# Tuning a minibinder against a Myxococcota 4VR domain protein

The starting design is a helical minibinder of 82 residues that lays its first and third helices against a 4-vinyl reductase (4VR) domain-containing protein from Myxococcota.

Target sequence: MATGAAEVGKVKGSAVTSRVRYIREHADEAVYQSIKEQLAPAHRALLDTGILPHAWVPFELFVDLNVNADAVLGTGDLSLCREMGRFGATVTLPTLYRIFLRLGSVGFILRKASRLWSVHYDSGALEVEMGDHRARLTIRDLDTPHPAHCLSVTGWAEGAGSLTGAKMDRAEETRCRTRGDPACQIEVAWRD

Starting binder: GKKELLKIIKELLDSLRKLRKANKGDKDMSKALSKFLAVIDKEYDKLSKSDDDDDDDLVKKVREKVRKKMDKFFDKHFDFNQ

Predicted complex (target, then binder):
Amino acid sequence: MATGAAEVGKVKGSAVTSRVRYIREHADEAVYQSIKEQLAPAHRALLDTGILPHAWVPFELFVDLNVNADAVLGTGDLSLCREMGRFGATVTLPTLYRIFLRLGSVGFILRKASRLWSVHYDSGALEVEMGDHRARLTIRDLDTPHPAHCLSVTGWAEGAGSLTGAKMDRAEETRCRTRGDPACQIEVAWRD
Amino acid sequence: GKKELLKIIKELLDSLRKLRKANKGDKDMSKALSKFLAVIDKEYDKLSKSDDDDDDDLVKKVREKVRKKMDKFFDKHFDFNQ
Repeated sequence: MATGAAEVGKVKGSAVTSRVRYIREHADEAVYQSIKEQLAPAHRALLDTGILPHAWVPFELFVDLNVNADAVLGTGDLSLCREMGRFGATVTLPTLYRIFLRLGSVGFILRKASRLWSVHYDSGALEVEMGDHRARLTIRDLDTPHPAHCLSVTGWAEGAGSLTGAKMDRAEETRCRTRGDPACQIEVAWRD
Repeated sequence: GKKELLKIIKELLDSLRKLRKANKGDKDMSKALSKFLAVIDKEYDKLSKSDDDDDDDLVKKVREKVRKKMDKFFDKHFDFNQ
């Protein structure tokens, strides 16, 4: 039997399953099915077979799902992608890890994410520059960046920080490769 | 404070025990979890048996030790969110 070669970037399946969960919780099964009908046939097929949170899936499936969820549930300007990223940070982590995070700080979480980027993506890197109650996140060398993903990471940073109990005053993408900048950069700021 | 940290550690212990039960067939993971549970359980006991008035230093030390042990455990046995 023919096997598919891995020629595209990959993302952890939990990123996809968190978006499916968002759709079902904020709408219903019928809306989820209508979103699936808008996806590329290969992406729809992957969702139909079931996605394990720890498996690697095409990055383009993640993008396709986010774009079409925004088109159907959102306003079509990708703004829902930020909200879905925030949701993903707060609900996809196992209970044990969420308990653990209550012992940490926003800076701890963000530096951890930097160390664990390769757990979730098979390309690129996340750099974190820390300041006093602020940080700059820089995404470098991701194979095929997309605005939906950029907004999703922005929302994720906001959501992850809030798990410590901090008030996240700022989570904003200030640079983006999809707009011609040399890297994607996200600025965060918080109060304890 | 002391009471909030005790609550967090108790929830952590309960969750780790459930994880060990779920991984009963994985001898290496079960062994690792048992050793880890022993360390965390000892810190819980230390904190729960302390007198009230000098808790600040102990609370800080226990919090930091548990956090460090958890971080090492996740780095060694999970890819971030397992």

The site is largely helical, with a hydrophobic patch and several basic side chains. On binder helix 1, Ile8 rests against target Arg102 and Leu103, Leu12 against Leu96 and Ile99, and Leu16 against Leu96. Binder Glu4 and Glu11 form salt bridges with target Arg102.

On binder helix 3, Val66 meets target Leu103, while Met70 and Phe74 cover target Leu96 and Phe100, with Phe74 also reaching Tyr97. Binder Asp71 and Asp75 pair with target Lys112 and Arg115, and binder Phe80 lies against target Tyr97, Lys112, Leu116 and His120.

Every structure and outcome here comes from computation, with no experimental measurement behind it. Each mutant is made from the running best and compared with it.

## 1. E11A

E11A is predicted to stabilize the complex, and the mutant becomes the running best. Helix 1 gives up the salt bridge from Glu11 to target Arg102, and the new alanine settles against target Ile99. Next door, binder Leu12 picks up target Phe100 and Leu103. Closer nonpolar packing seems to be worth more here than the glutamate's ion pair.

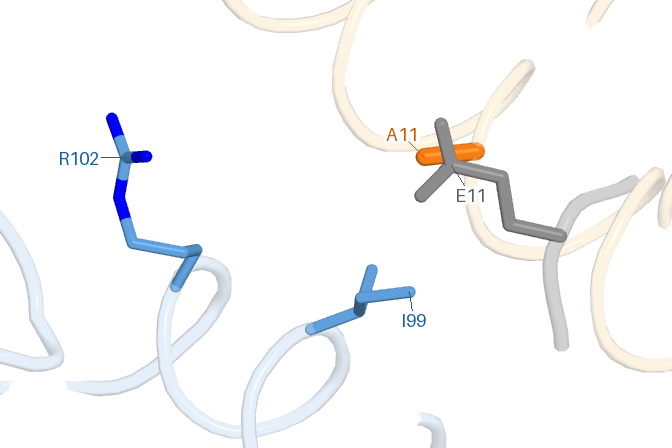
E11A beside target Ile99 and Arg102, with the old side chain in gray, the new one in orange and the target's residues in blue. In every panel, a dashed line is a polar contact in that particular model; only those that persist from model to model count as bonds in the text.

## 2. F74M

F74M is predicted to be harmful and is dropped. In the running best, this helix 3 ring lies against target Leu96, Tyr97 and Phe100. With methionine, the binder cannot be placed reliably, so there are no new contacts to read. Trading a rigid ring for a flexible chain may be costly in this particular sequence background.

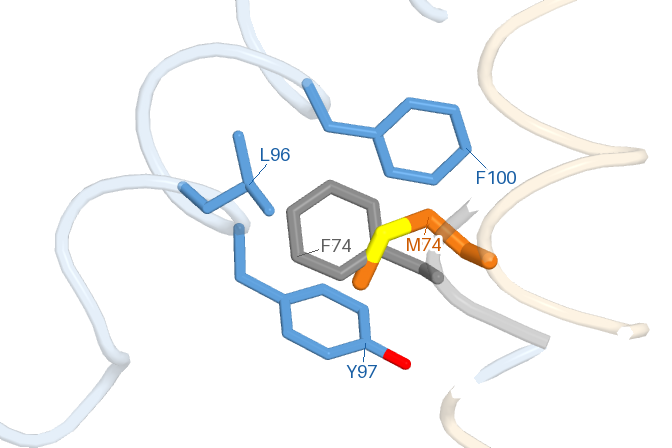
F74M with target Leu96, Tyr97 and Phe100.

## 3. S15D+L16F

S15D+L16F is expected to reduce affinity sharply, so the running best stands. On helix 1, Ser15 only grazes target Leu96 and Ile99, while Leu16 leans on Leu96. The mutant yields no trustworthy binding pose. A carboxylate beside nonpolar surface could be responsible, as could the bulkier ring, but their effects cannot be separated.

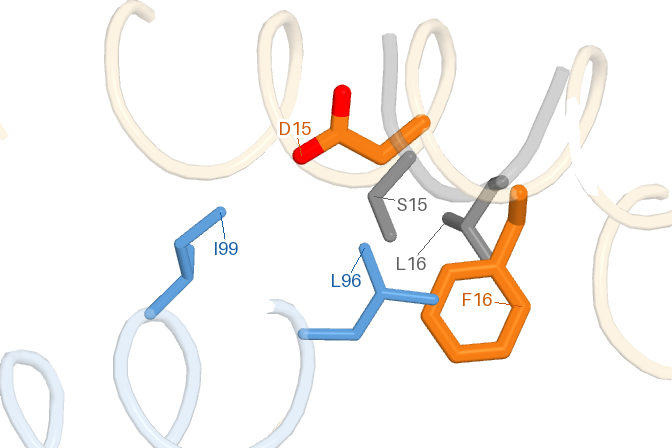
S15D+L16F near target Leu96 and Ile99.

## 4. N81L

The change N81L is predicted to be helpful and is carried forward. At the end of helix 3, Asn81 touches target Val119, whereas the leucine only brushes Pro94 and Leu96. The more telling difference is at binder Phe78, which now lies against target Arg115, Leu116 and Val119.

Binder Leu12 loses target Phe100 and Leu103, and binder Met70 loses Leu96. The benefit is probably indirect: leucine favors helical structure and may reseat the end of the helix so that Phe78 engages.

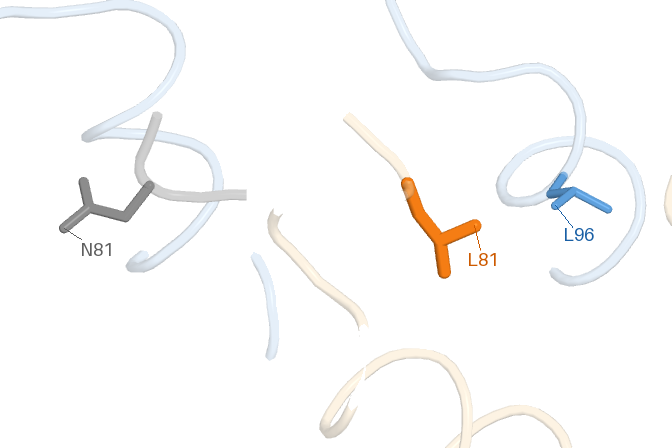
N81L near target Leu96, with the old binder superimposed on the new pose.

## 5. F78Y+Q82M

Together, F78Y+Q82M are predicted to be harmless but bring no gain, and neither is kept. Binder Tyr78 holds on to target Arg115 and Val119 and adds a hydrogen bond to the Arg115 backbone, but lets go of Leu116. At the binder's tail, Gln82 touches target Val119, while its replacement turns to Pro94 and Tyr97.

Binder Leu12 and Asp71 also gain target Phe100, and binder Met70 regains Leu96. Extra contacts evidently do not guarantee a better prediction.

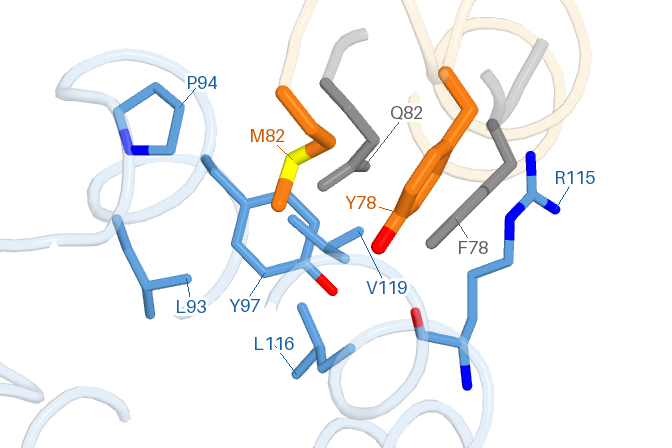
F78Y+Q82M among target Pro94, Tyr97, Arg115, Leu116 and Val119.

## 6. F36N+F74M

F36N+F74M is expected to enhance affinity and becomes the running best. Binder position 36, on helix 2, has no lasting contact with the target as either residue. Binder Met74 keeps the ring's target partners, Leu96, Tyr97 and Phe100, and extends to Phe108, as a flexible nonpolar chain can. Binder Leu12 gains target Phe100, while binder Met70 and Leu81 close on Leu96.

The same F74M is predicted to be harmful in mutant 2. This sequence differs from that one by both F36N and N81L, so context appears to matter, though the contacts do not show which difference is responsible.

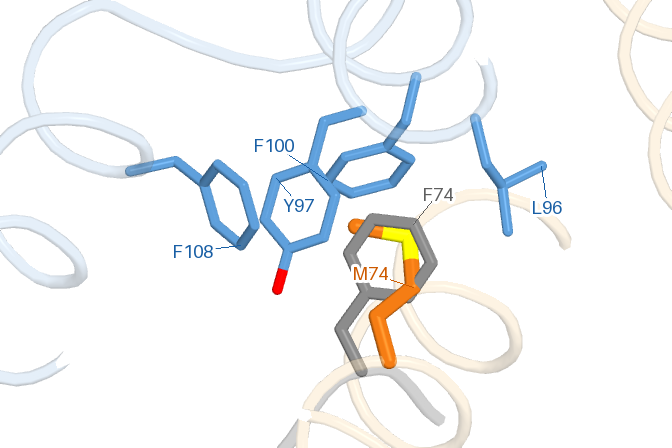
F74M with target Leu96, Tyr97, Phe100 and Phe108.

## 7. R67M

R67M is predicted to destabilize the complex and is set aside. Arg67, on helix 3, lies against target Phe100, whereas methionine moves to Leu103, Gly104 and Phe108. Binder Arg63 loses target Leu103. Target Arg115 gains salt bridges with binder Asp71 and Asp75, but loses its backbone hydrogen bond with Asp75 and its packing with Phe78. The new interactions apparently fail to repay the disturbance along the helix.

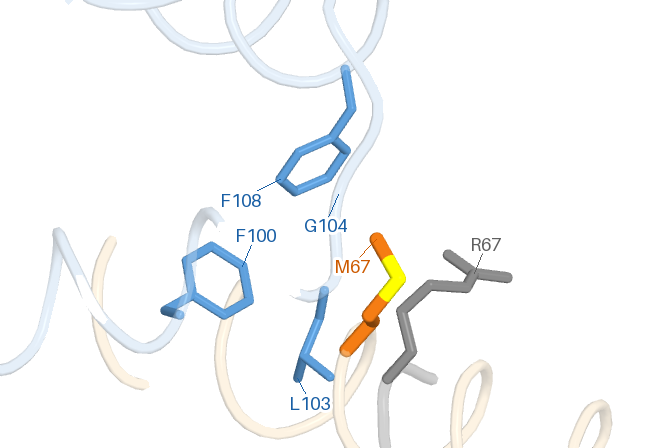
R67M beside target Phe100, Leu103, Gly104 and Phe108.

## 8. L16W

With L16W, affinity is expected to fall steeply, so leucine stays. The tryptophan on helix 1 still meets target Leu96, but other contacts open up: binder Leu12 leaves target Phe100, Arg63 leaves Leu103, and Leu81 leaves Leu96. The large indole may be more than this position can hold without prying the interface apart.

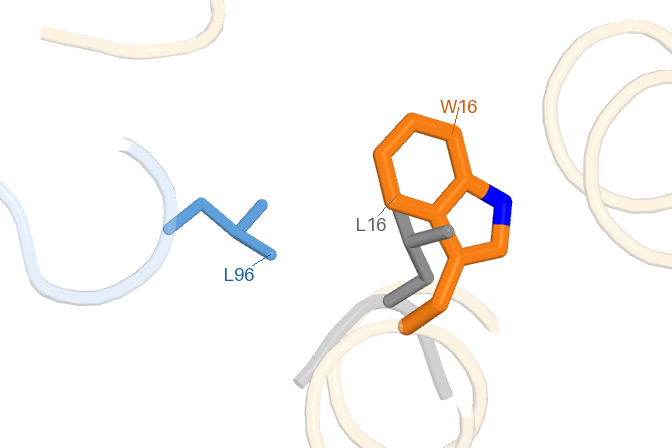
L16W against target Leu96.

## 9. M70T+D71E

The pair M70T+D71E is predicted to stabilize the complex, and both helix 3 changes are retained. Met70 covers target Leu96 and Phe100; the smaller threonine keeps only Phe100, and binder Phe73 takes up Leu96. Asp71 touches target Phe108 and pairs with Lys112, whereas the longer glutamate forgoes that salt bridge and lies along Phe100 and Phe108. The backbone hydrogen bond between binder Asp75 and target Arg115 also goes.

A better fit over the hydrophobic patch plausibly outweighs the polar losses, although neither change can be credited alone.

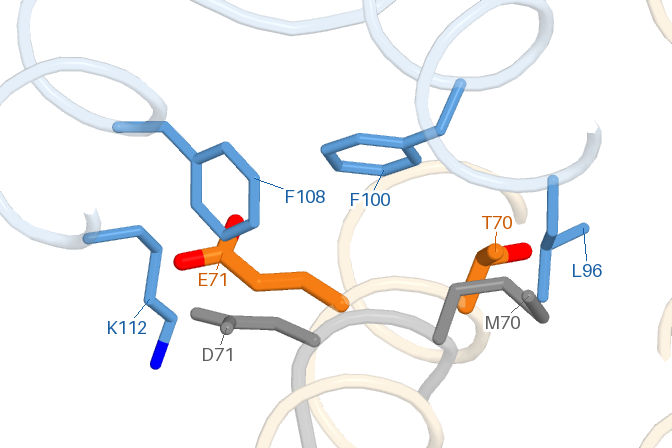
M70T+D71E with target Leu96, Phe100, Phe108 and Lys112.

## 10. M74Q

M74Q is predicted to be very harmful and is discarded. Glutamine still reaches target Tyr97, Phe100 and Phe108, but loses methionine's contact with Leu96. Binder Ala11 and Arg63 come away from target Ile99 and Leu103, respectively, and binder Arg67 slips from Phe100 to Gly104. Since glutamine and methionine are similar in length, the likely cost is burying a polar amide in the middle of the hydrophobic patch.

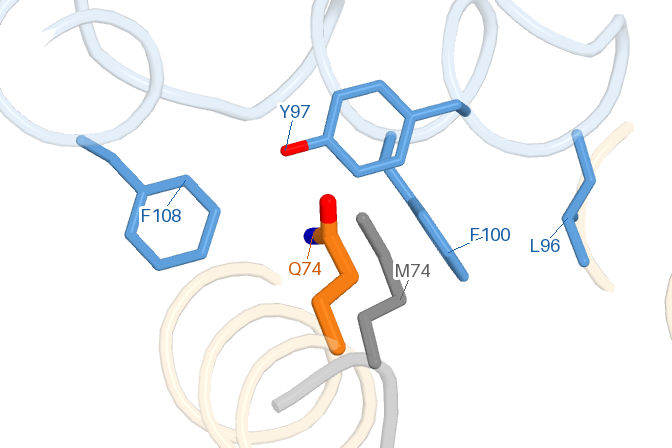
M74Q among target Leu96, Tyr97, Phe100 and Phe108.

## 11. I8L

I8L is expected to reduce affinity, leaving the running best unchanged. Either isomer on helix 1 contacts target Arg102 and Leu103. With leucine, however, binder Ala11 loses target Ile99, while binder Arg67 gains Gly104. Isoleucine's branching close to the backbone may seat the helix better, though the contacts offer only that hint.

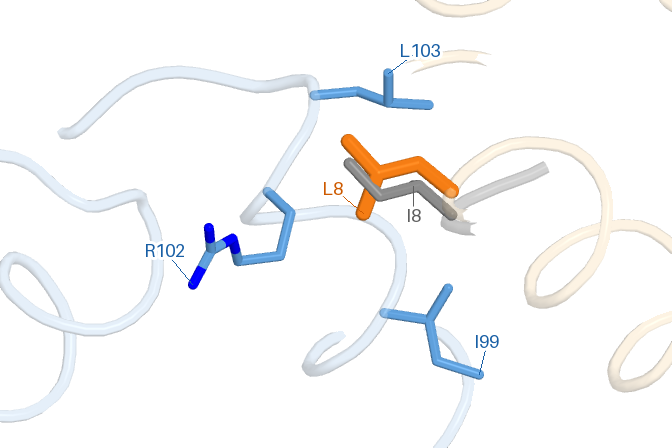
I8L beside target Ile99, Arg102 and Leu103.

## 12. F78Q

The change F78Q is predicted to destabilize the complex severely and is not kept. Late in helix 3, Phe78 spans target Tyr97, Arg115, Leu116 and Val119. Glutamine replaces all that packing with a hydrogen bond to target Lys112. Binder Phe73 also loses target Leu96, and binder Gln82 loses Val119. A polar link seems a poor substitute for a broad aromatic face.

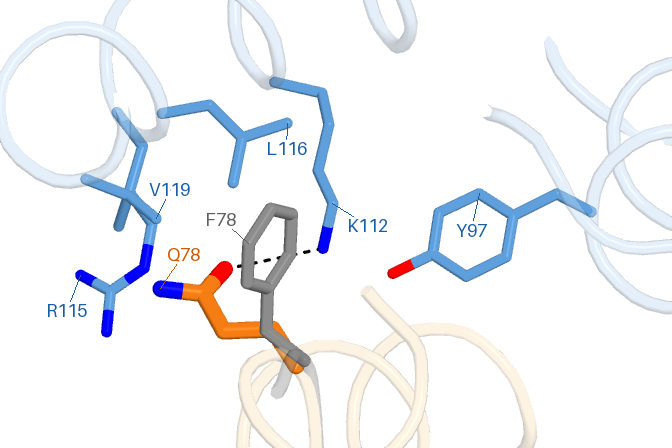
F78Q with target Tyr97, Lys112, Arg115, Leu116 and Val119, the old binder overlaid on the new pose.

## 13. A11D

A11D is expected to leave affinity about where it is, and alanine remains. The aspartate preserves the contact with target Ile99 and adds a salt bridge to Arg102. Binder Arg63 gains a hydrogen bond to that arginine's backbone, but binder Lys7 now brings its own positive charge close to it, perhaps cancelling the benefit. Taken with mutant 1, this suggests that a short side chain touching Ile99 matters more than charge.

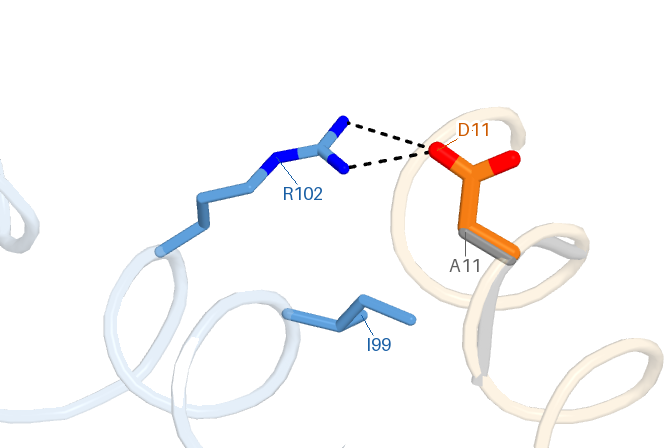
A11D next to target Ile99 and Arg102.

## 14. L16Y

L16Y is predicted to be harmless, with no clear advantage, and is not adopted. Like leucine, tyrosine rests on target Leu96, and binder Arg63 adds a hydrogen bond to the backbone of target Arg102. An aromatic ring can therefore fit here, at least in this background. That cautions against blaming phenylalanine alone in mutant 3, and suggests that tryptophan's difficulty lies in its particular size or shape.

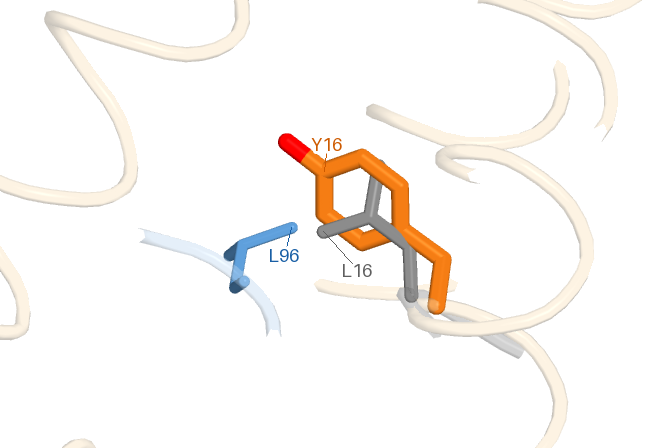
L16Y against target Leu96.

## 15. D75Y

For D75Y, a large loss of affinity is expected, and the aspartate stays. Asp75 on helix 3 forms a salt bridge with target Lys112, while tyrosine merely skims Arg115. The binder shifts: its Met74 loses target Phe108, its Phe78 loses Arg115, and its Arg63 exchanges packing with Leu103 for a hydrogen bond to the Arg102 backbone. The ion pair probably helps hold the helix in register, although the added bulk could also contribute.

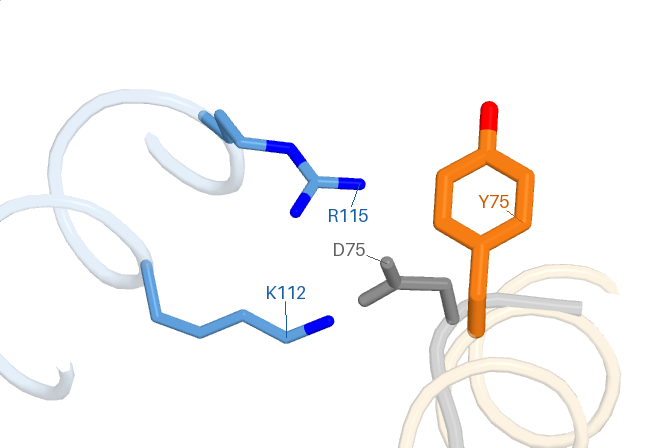
D75Y near target Lys112 and Arg115, with the old binder superimposed on the new pose.

## 16. F78T+L81F

F78T+L81F is predicted to be strongly harmful, and neither change is retained. Binder Thr78 touches and hydrogen bonds to target Arg115, but gives up the ring's contacts with Tyr97, Leu116 and Val119. Binder Phe81 keeps leucine's contact with target Leu96 and loses Tyr97.

Binder Glu71 finds a salt bridge with target Arg111, while binder Arg63 and Phe73 lose Leu103 and Leu96, respectively. Given mutant 12, removing the ring at position 78 is a likely cause, but L81F may share the responsibility.

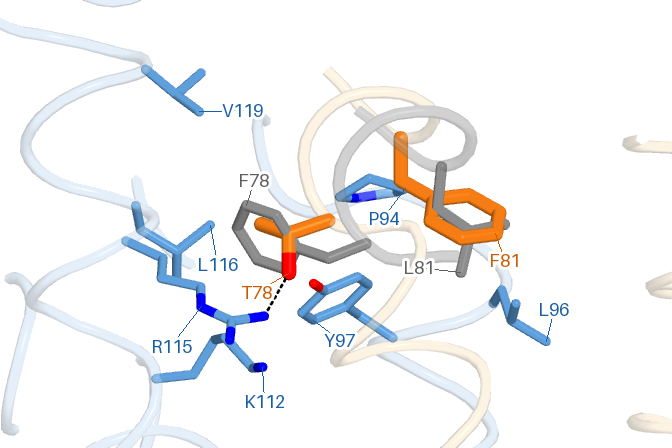
F78T+L81F among target Leu96, Tyr97, Arg115, Leu116 and Val119.

## The final design and what the target favors

The overall best is mutant 9, which carries E11A+F36N+M70T+D71E+F74M+N81L. Its interface is modelled with confidence, and it is predicted to form a much more stable complex than the starting design.

Final binder: GKKELLKIIKALLDSLRKLRKANKGDKDMSKALSKNLAVIDKEYDKLSKSDDDDDDDLVKKVREKVRKKTEKFMDKHFDFLQ

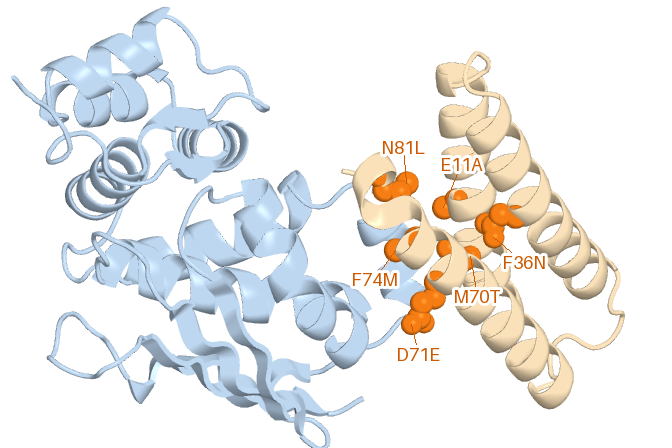
The whole final complex, with the target in pale blue, the binder in pale orange and the side chains that differ from the start as orange spheres.

The predictions favor broad nonpolar coverage from binder helix 3. Position 74 needs a hydrophobic side chain against target Leu96, Tyr97 and Phe100; methionine serves in the final background and also reaches Phe108. Position 78 favors an aromatic ring over target Arg115, Leu116 and Val119. Binder Arg67, the Thr70 and Glu71 pair, and Leu81 support this packing, while acidic Asp75 ties the helix to target Lys112.

On binder helix 1, the predictions favor isoleucine at position 8, a short residue at 11 against target Ile99, and leucine or tyrosine at 16 against target Leu96.

They argue against glutamine at binder positions 74 and 78, tryptophan at 16, methionine at 67, and tyrosine in place of the acid at 75. More generally, a new hydrogen bond or salt bridge is a poor predicted trade on this target when it costs established hydrophobic packing.